# Designing a minibinder for a DUF5082 protein

The target is a DUF5082 domain-containing protein from Butyrivibrio, or possibly one domain of it.

Target sequence: MSRRGDIEREIRHNCEKIDDYRSEISDLQEKAEIIKEKERRIRKEVYEPTRSYDITHGDVFRGRLEREVEEYRAEICRRTAMGLGETGKLLSDIQSIIDRIYELIEELEHRNSELEAELCSLEDDY

Starting binder: MSIFKILLEIAEINQKEILKSVKEKVKSSGKSEEEKEKILSPLEEFAEFFQKPLKKFKEEEEE

All structures here are predicted, and every verdict on binding is computed from them rather than measured.

## I3V, L8K, F49I and E60K

In the starting binder, our first working design, I3 rests on target L90, L8 grazes target I42, F49 lies against target P49 and Y53, and E60 forms a salt bridge with target R41. Are I3V, L8K, F49I and E60K a help, a hindrance or neither for predicted binding?

A large hindrance, and the candidate has no reliable placement on the target. Shrinking hydrophobic side chains and putting lysine opposite an arginine could both contribute. The working design stays.

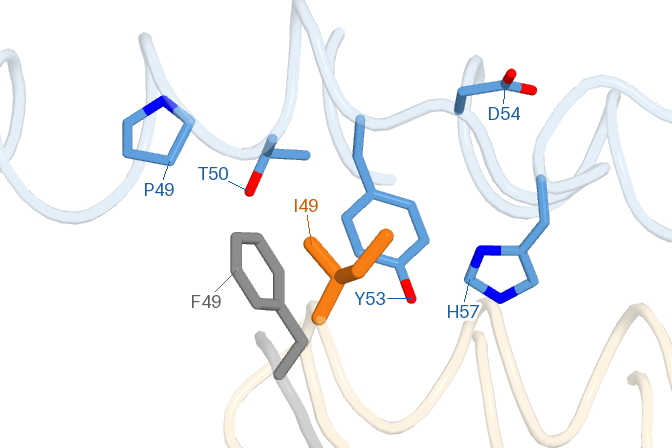
F49I near target P49, T50 and Y53, laid onto the earlier pose, with the old side chain gray, the new one orange and target residues blue. Here and below, any dashes link polar atoms that lie close in one sampled model; the text goes by what most predictions agree on, which may be fewer bonds.

## F46V and F50Y

On the binder's second helix, F46 nestles among target T50, Y53, I55, Y72, R73 and I76, while F50 touches target V46 and I76. Would F46V and F50Y be worth keeping?

No, predicted binding declines, and the binding geometry becomes uncertain. Valine probably cannot fill the space the F46 ring occupies, though the tyrosine's effect cannot be separated out.

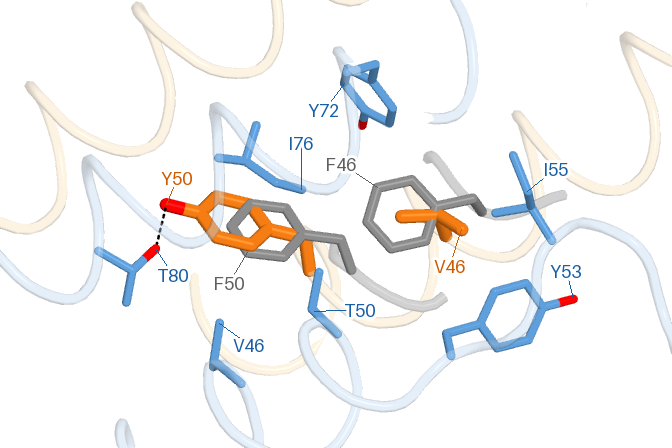
F46V and F50Y with target V46, T50, Y53, I55, Y72, I76 and T80.

## A11F and K38I

Neither A11, on the binder's first helix, nor K38, on its second, makes steady contact with the target. Is predicted binding diminished by A11F and K38I?

No, it is enhanced, and this becomes the working design. F11 reaches target I42, V46, T80 and L84, and I38 meets target F61 and L65. The binder shifts, gaining hydrogen bonds from Q15 to target T80 and from S21 to target R79, while N14 leaves that arginine. Either edit may help by covering hydrophobic surface.

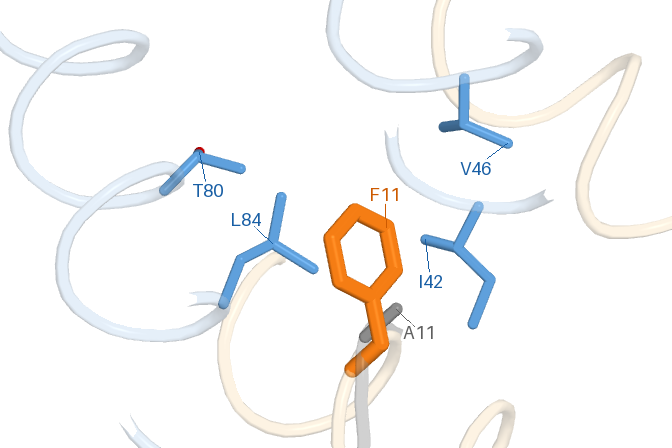
A11F with target I42, V46, T80 and L84, the old binder laid onto the new pose.

## F4Y and F46I

Binder F4 leans on target K38, and F46 sits against target T50, Y53, I55, R73 and I76. What is the verdict on F4Y with F46I?

A large hindrance to predicted binding, with no trustworthy complex, so both are dropped. Like valine, isoleucine lacks the broad, flat face that seems to suit position 46, although F4Y may share the blame.

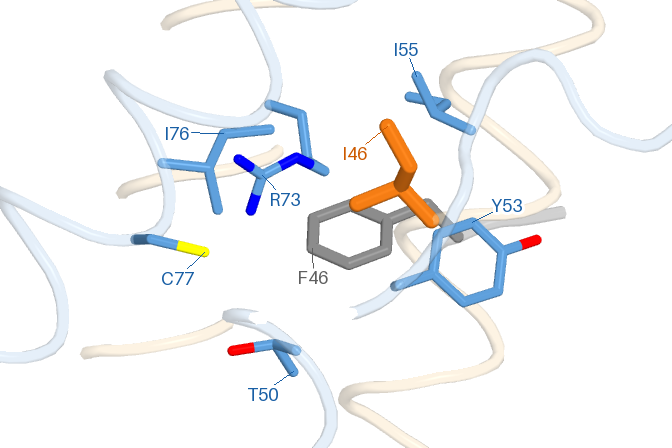
F46I near target T50, Y53, I55, R73 and I76, laid onto the earlier pose.

## F11Y and P53R

Binder F11 covers target I42, V46, T80 and L84, and P53 touches target V46. If F11Y and P53R were adopted, would they be worth keeping?

Not especially; predicted binding barely changes, and the working design stands. Y11 hydrogen-bonds to target T87 but gives up V46 and T80. R53 keeps target V46, adds P49 and hydrogen-bonds to the backbone of target E45. The new polar contacts may simply offset lost packing.

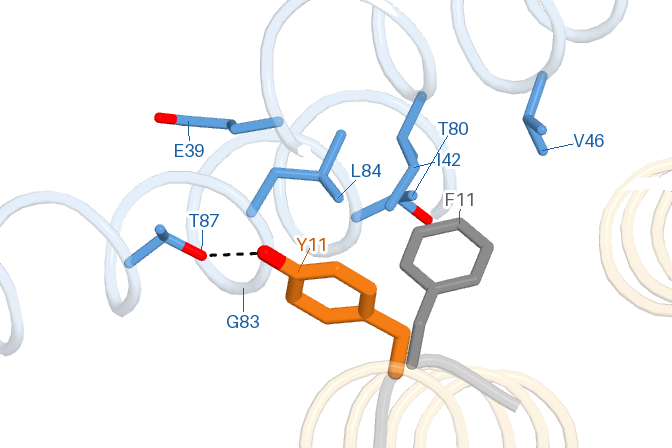
F11Y with target I42, V46, T80, L84 and T87.

## I18D and S21D

On the binder's first helix, I18 presses against target I76 and R79, and S21 hydrogen-bonds to that arginine. Is predicted binding diminished with I18D and S21D?

Yes, greatly, and no dependable arrangement emerges. Aspartates might look like good partners for arginine, but D18 removes a hydrophobic contact, and aspartate is a poor helix former. Both edits are discarded.

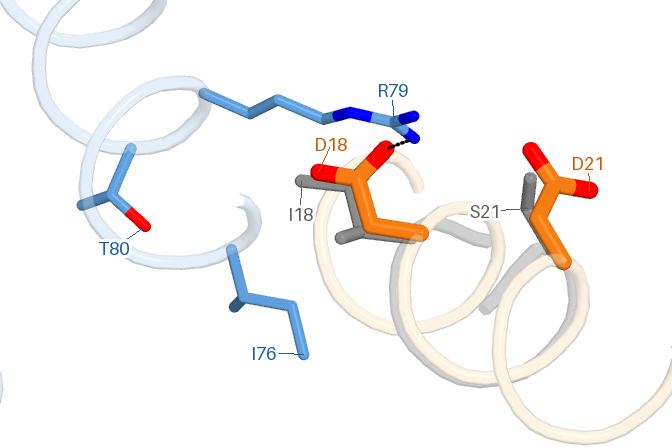
I18D and S21D with target I76, R79 and T80.

## F11E, I39L, L43Y and E61Q

Binder F11 occupies the patch around target I42 and L84. I39 touches target L65, V69 and Y72, L43 also meets target Y72, and E61 brushes target K38. Do F11E, I39L, L43Y and E61Q help, hinder or do neither?

They hinder predicted binding severely, leaving the binder's position unresolved. Burying glutamate on a hydrophobic patch is a plausible cost, but the other edits could matter too. None is kept.

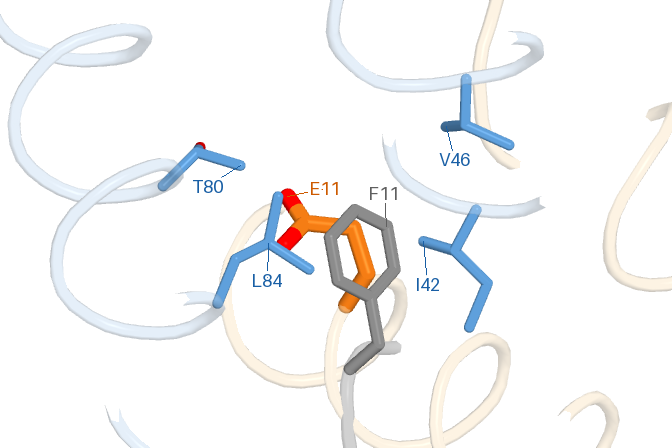
F11E near target I42, V46, T80 and L84, laid onto the earlier pose.

## L43I and F46W

Binder L43 lies on target Y72, and F46 fills the space by target T50, Y53, I55, R73 and I76. Would L43I and F46W be worth adopting?

No, modelled binding declines. I43 retains target Y72, and W46 keeps the old ring's partners while adding target C77 and a hydrogen bond to the T50 backbone. However, binder I38, P42 and F49 each lose a contact. The bulkier ring may displace its neighbors, or the branched I43 may fit less well.

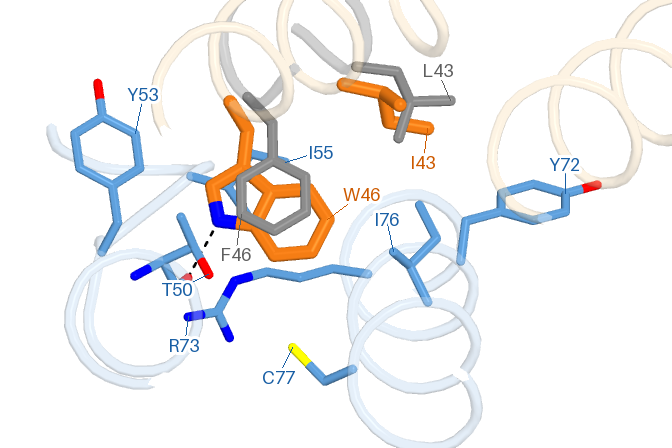
F46W and L43I with target T50, Y53, I55, Y72, R73, I76 and C77.

## I3L and I38Q

Binder I3 now sits against target K31 and I35, and I38 against target F61 and L65. Is binding expected to be diminished with I3L and I38Q?

Yes, so the working design stays. L3 only skims the old partners, Q38 keeps target F61 but loses L65, and binder E35 loses its salt bridge to target R64. Looser hydrophobic packing at either edited site could explain the decline.

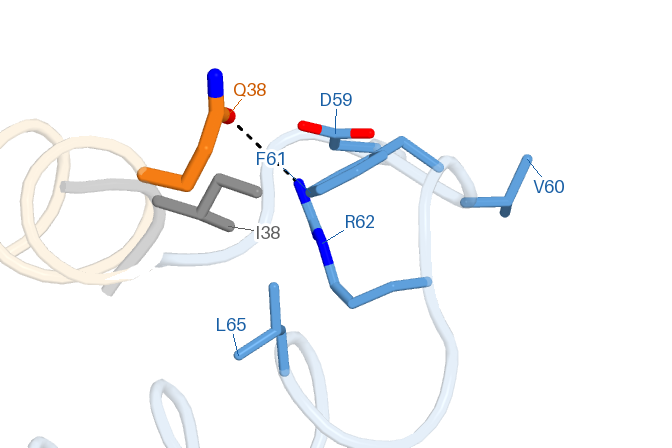
I38Q with target F61, L65 and neighboring residues.

## I18L and F57L

Binder I18 contacts target I76 and R79. Near the end of the binder's second helix, F57 spans target R41, I42, E45 and V46. How do I18L and F57L fare: help, hindrance or neither?

A major hindrance in the prediction, which offers no convincing docked structure. Leucine may be too small to cover the surface beneath F57, though this pair alone cannot assign blame. The candidate is set aside.

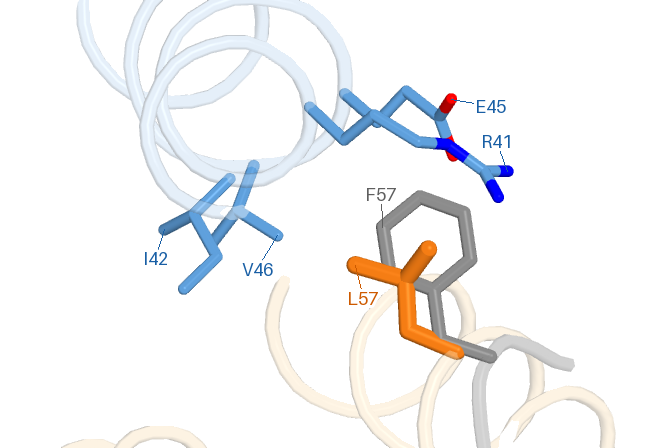
F57L with target R41, I42, E45 and V46.

## F4Q, L19N, I39L and L43Y

Binder F4 touches target K38, and L19 just reaches target I76. I39 rests on target L65, V69 and Y72, and L43 on that same tyrosine. Are F4Q, L19N, I39L and L43Y worth keeping?

No, predicted binding falls steeply, and the binder cannot be placed with confidence. Polar replacements at 4 and 19 may weaken its packing. I39L with L43Y has now appeared in two poor candidates, making that pair suspect too.

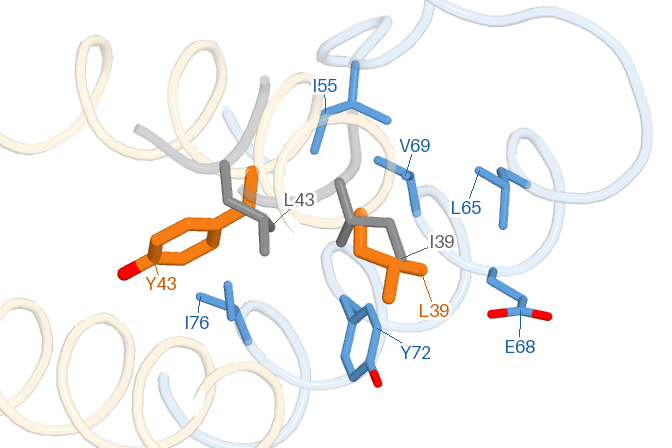
I39L and L43Y near target L65, V69 and Y72, laid onto the earlier pose.

## E35I and F49W

Binder E35 forms a salt bridge with target R64 and touches L65, while F49 lies over target P49, T50 and Y53. Is predicted binding diminished in the E35I, F49W candidate?

Yes, and how it would dock is unclear, so it goes no further. Isoleucine cannot preserve the salt bridge, and tryptophan may be too bulky for its site.

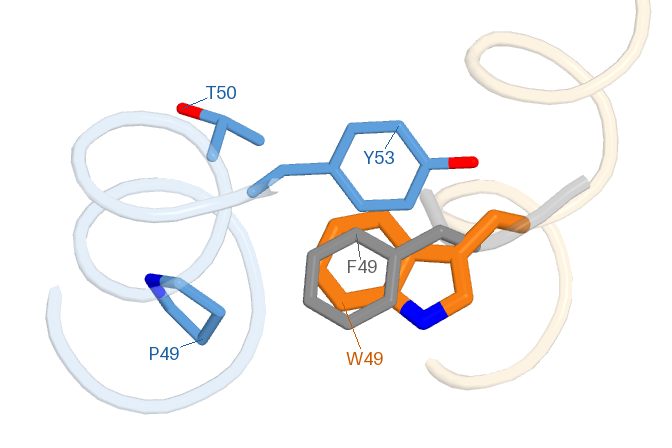
F49W with target P49, T50 and Y53.

## Q15A, K31R, F50Y and P53R

Binder Q15 hydrogen-bonds to target T80, and K31, in the binder's loop, pairs with target E68 but sits near the like-charged R64. F50 touches target V46, T50 and T80, and P53 touches target V46. What is your verdict on Q15A, K31R, F50Y and P53R?

A help to predicted binding, and all four enter the working design. The binder shifts: the A15 backbone hydrogen-bonds to target Y72, and R31 lies against target L65. Y50 packs against target V46, T50 and I76 and hydrogen-bonds to T80. R53 meets target P49 and bonds to the target's E45 backbone.

Tyrosine may be taking over Q15's role at target T80. Since F50Y and P53R each appeared earlier without a gain, the combination probably matters.

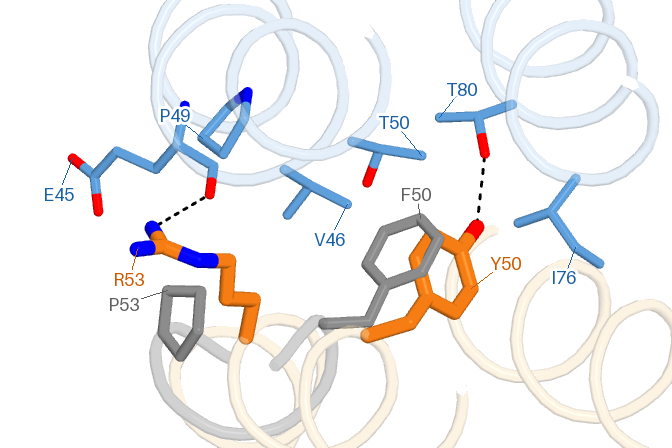
F50Y and P53R with target E45, V46, P49, T50, I76 and T80.

## L8F, A15L, I18R and E35R

Binder L8 grazes target I42, A15 bonds through its backbone to target Y72, I18 touches target Y72 and R79, and E35 has no steady partner. If L8F, A15L, I18R and E35R were adopted, would they be worth keeping?

No, computed binding drops sharply. F8 finds no lasting contact, though R35 reaches target L65. L15 loses the hydrogen bond and merely brushes target I76, while R18 touches target I76 and sits beside the positive R79. Charge repulsion and the lost bond are likely contributors.

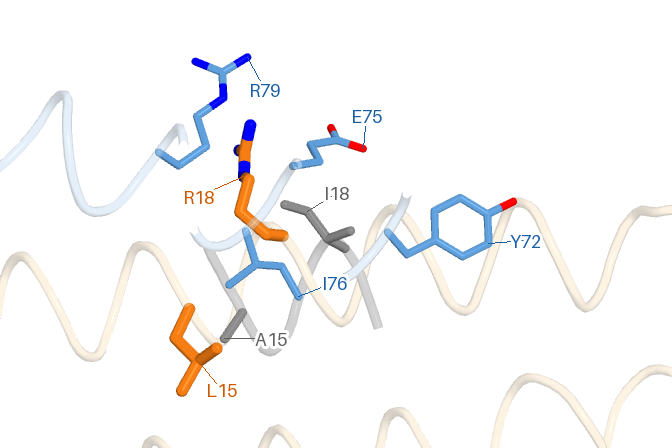
I18R and A15L with target Y72, E75, I76 and R79.

## R31S and Y50F

Binder R31 rests on target L65, and Y50 combines packing with a hydrogen bond to target T80. Is predicted binding diminished by R31S and Y50F?

Yes, by a wide margin, so R31 and Y50 stay. S31 scarcely reaches target L65. F50 retains target V46, T50 and I76 but has no hydroxyl to offer T80. That bond, the long loop side chain or both appear important.

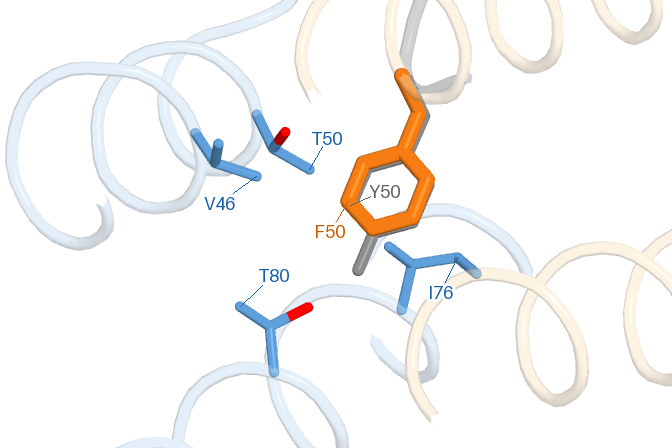
Y50F with target V46, T50, I76 and T80.

## I18L and E45N

Binder I18 lies against target Y72 and R79, and binder E45 hydrogen-bonds to target H57. Are I18L and E45N a help, a hindrance or neither?

A help, according to the prediction, and both join the working design. L18 adds target E75 to the old contacts, and binder I39 gains target E66. N45 loses the hydrogen bond and only grazes target Y53, so its contacts explain no gain. Leucine may fit better and favors helices, which casts more suspicion on F57L for the earlier loss with I18L.

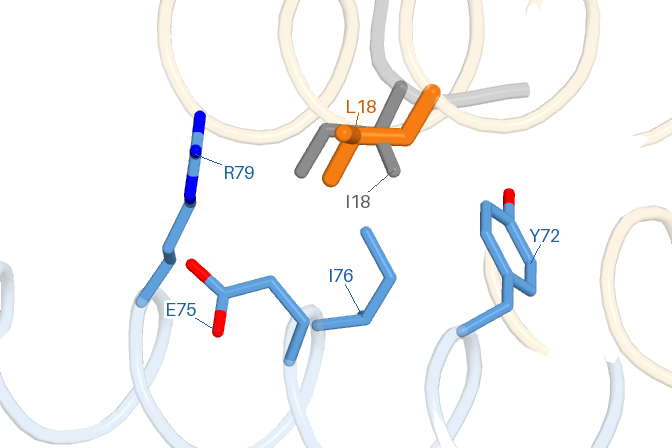
I18L with target Y72, E75, I76 and R79.

## F46K, F49V, R53E and E61M

Binder F46 sits in its pocket by target Y53 and I76, and F49 covers target P49 and Y53. R53 touches target P49 and bonds to the target's E45 backbone, while E61 pairs with target K38. Would F46K, F49V, R53E and E61M be worth keeping?

No, predicted binding declines drastically, with no credible bound structure. Removing both aromatic rings along with the polar pairings probably strips away too much of the interface.

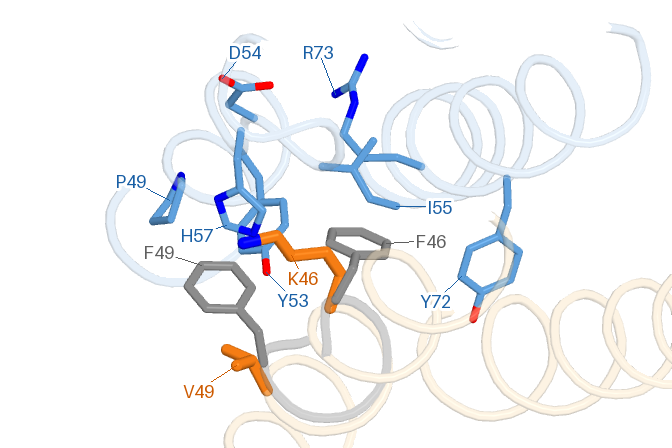
F46K and F49V near target P49, Y53, I55 and Y72, laid onto the earlier pose.

## I3Y and P42G

Binder I3 touches target L90, and P42 touches target F61. Is predicted binding diminished with I3Y and P42G?

No, it is about the same, and the working design is retained. Y3 keeps target L90 and hydrogen-bonds to the side chain and backbone of T87, whereas G42 makes only glancing contact with target F61 and V69. A gain at one site may cancel a loss at the other.

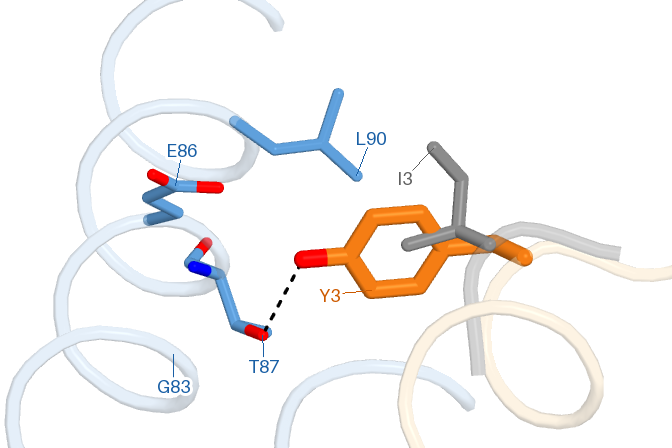
I3Y with target G83, E86, T87 and L90.

## What this target wants from a binder

The best design carries A11F, Q15A, I18L, K31R, K38I, E45N, F50Y and P53R. It is predicted to bind far better than the start, with a confidently modelled interface.

Final binder: MSIFKILLEIFEINAKELLKSVKEKVKSSGRSEEEKEIILSPLENFAEFYQKRLKKFKEEEEE

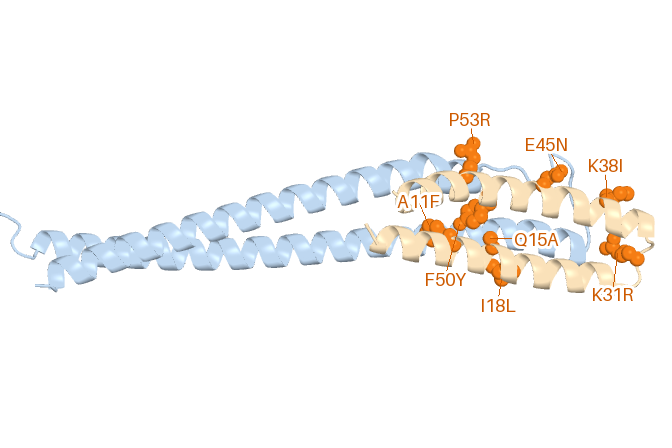
The final complex, with the target pale blue, the binder pale orange and side chains that differ from the start as orange spheres.

Every candidate combines edits, so preferences at single positions are inferences. The predictions favor aromatic side chains along the binder's second helix: F46 among target T50, Y53, I55, Y72, R73 and I76, F49 on target P49 and Y53, and F57 across target R41, I42, E45 and V46. At 50 they favor tyrosine, which packs while hydrogen-bonding to target T80.

On the first helix, they favor F4 against target I35, K38 and I42, an aromatic ring at 11 near target T80, a small residue at 15, and leucine at 18 against target Y72, E75 and R79. Binder R31, I39 and L43 cover the target's stretch from L65 to Y72. Salt bridges complete the modelled interface, joining binder K25, R31, K56, E60 and E61 to target E68, E66, E45, R41 and K38, respectively.

The predictions argue against replacing F46 or F49 with either smaller or larger side chains, placing charge at 11 or 18, and trading hydrophobic contacts for polar side chains. An added hydrogen bond seems to bring little when packing is lost nearby.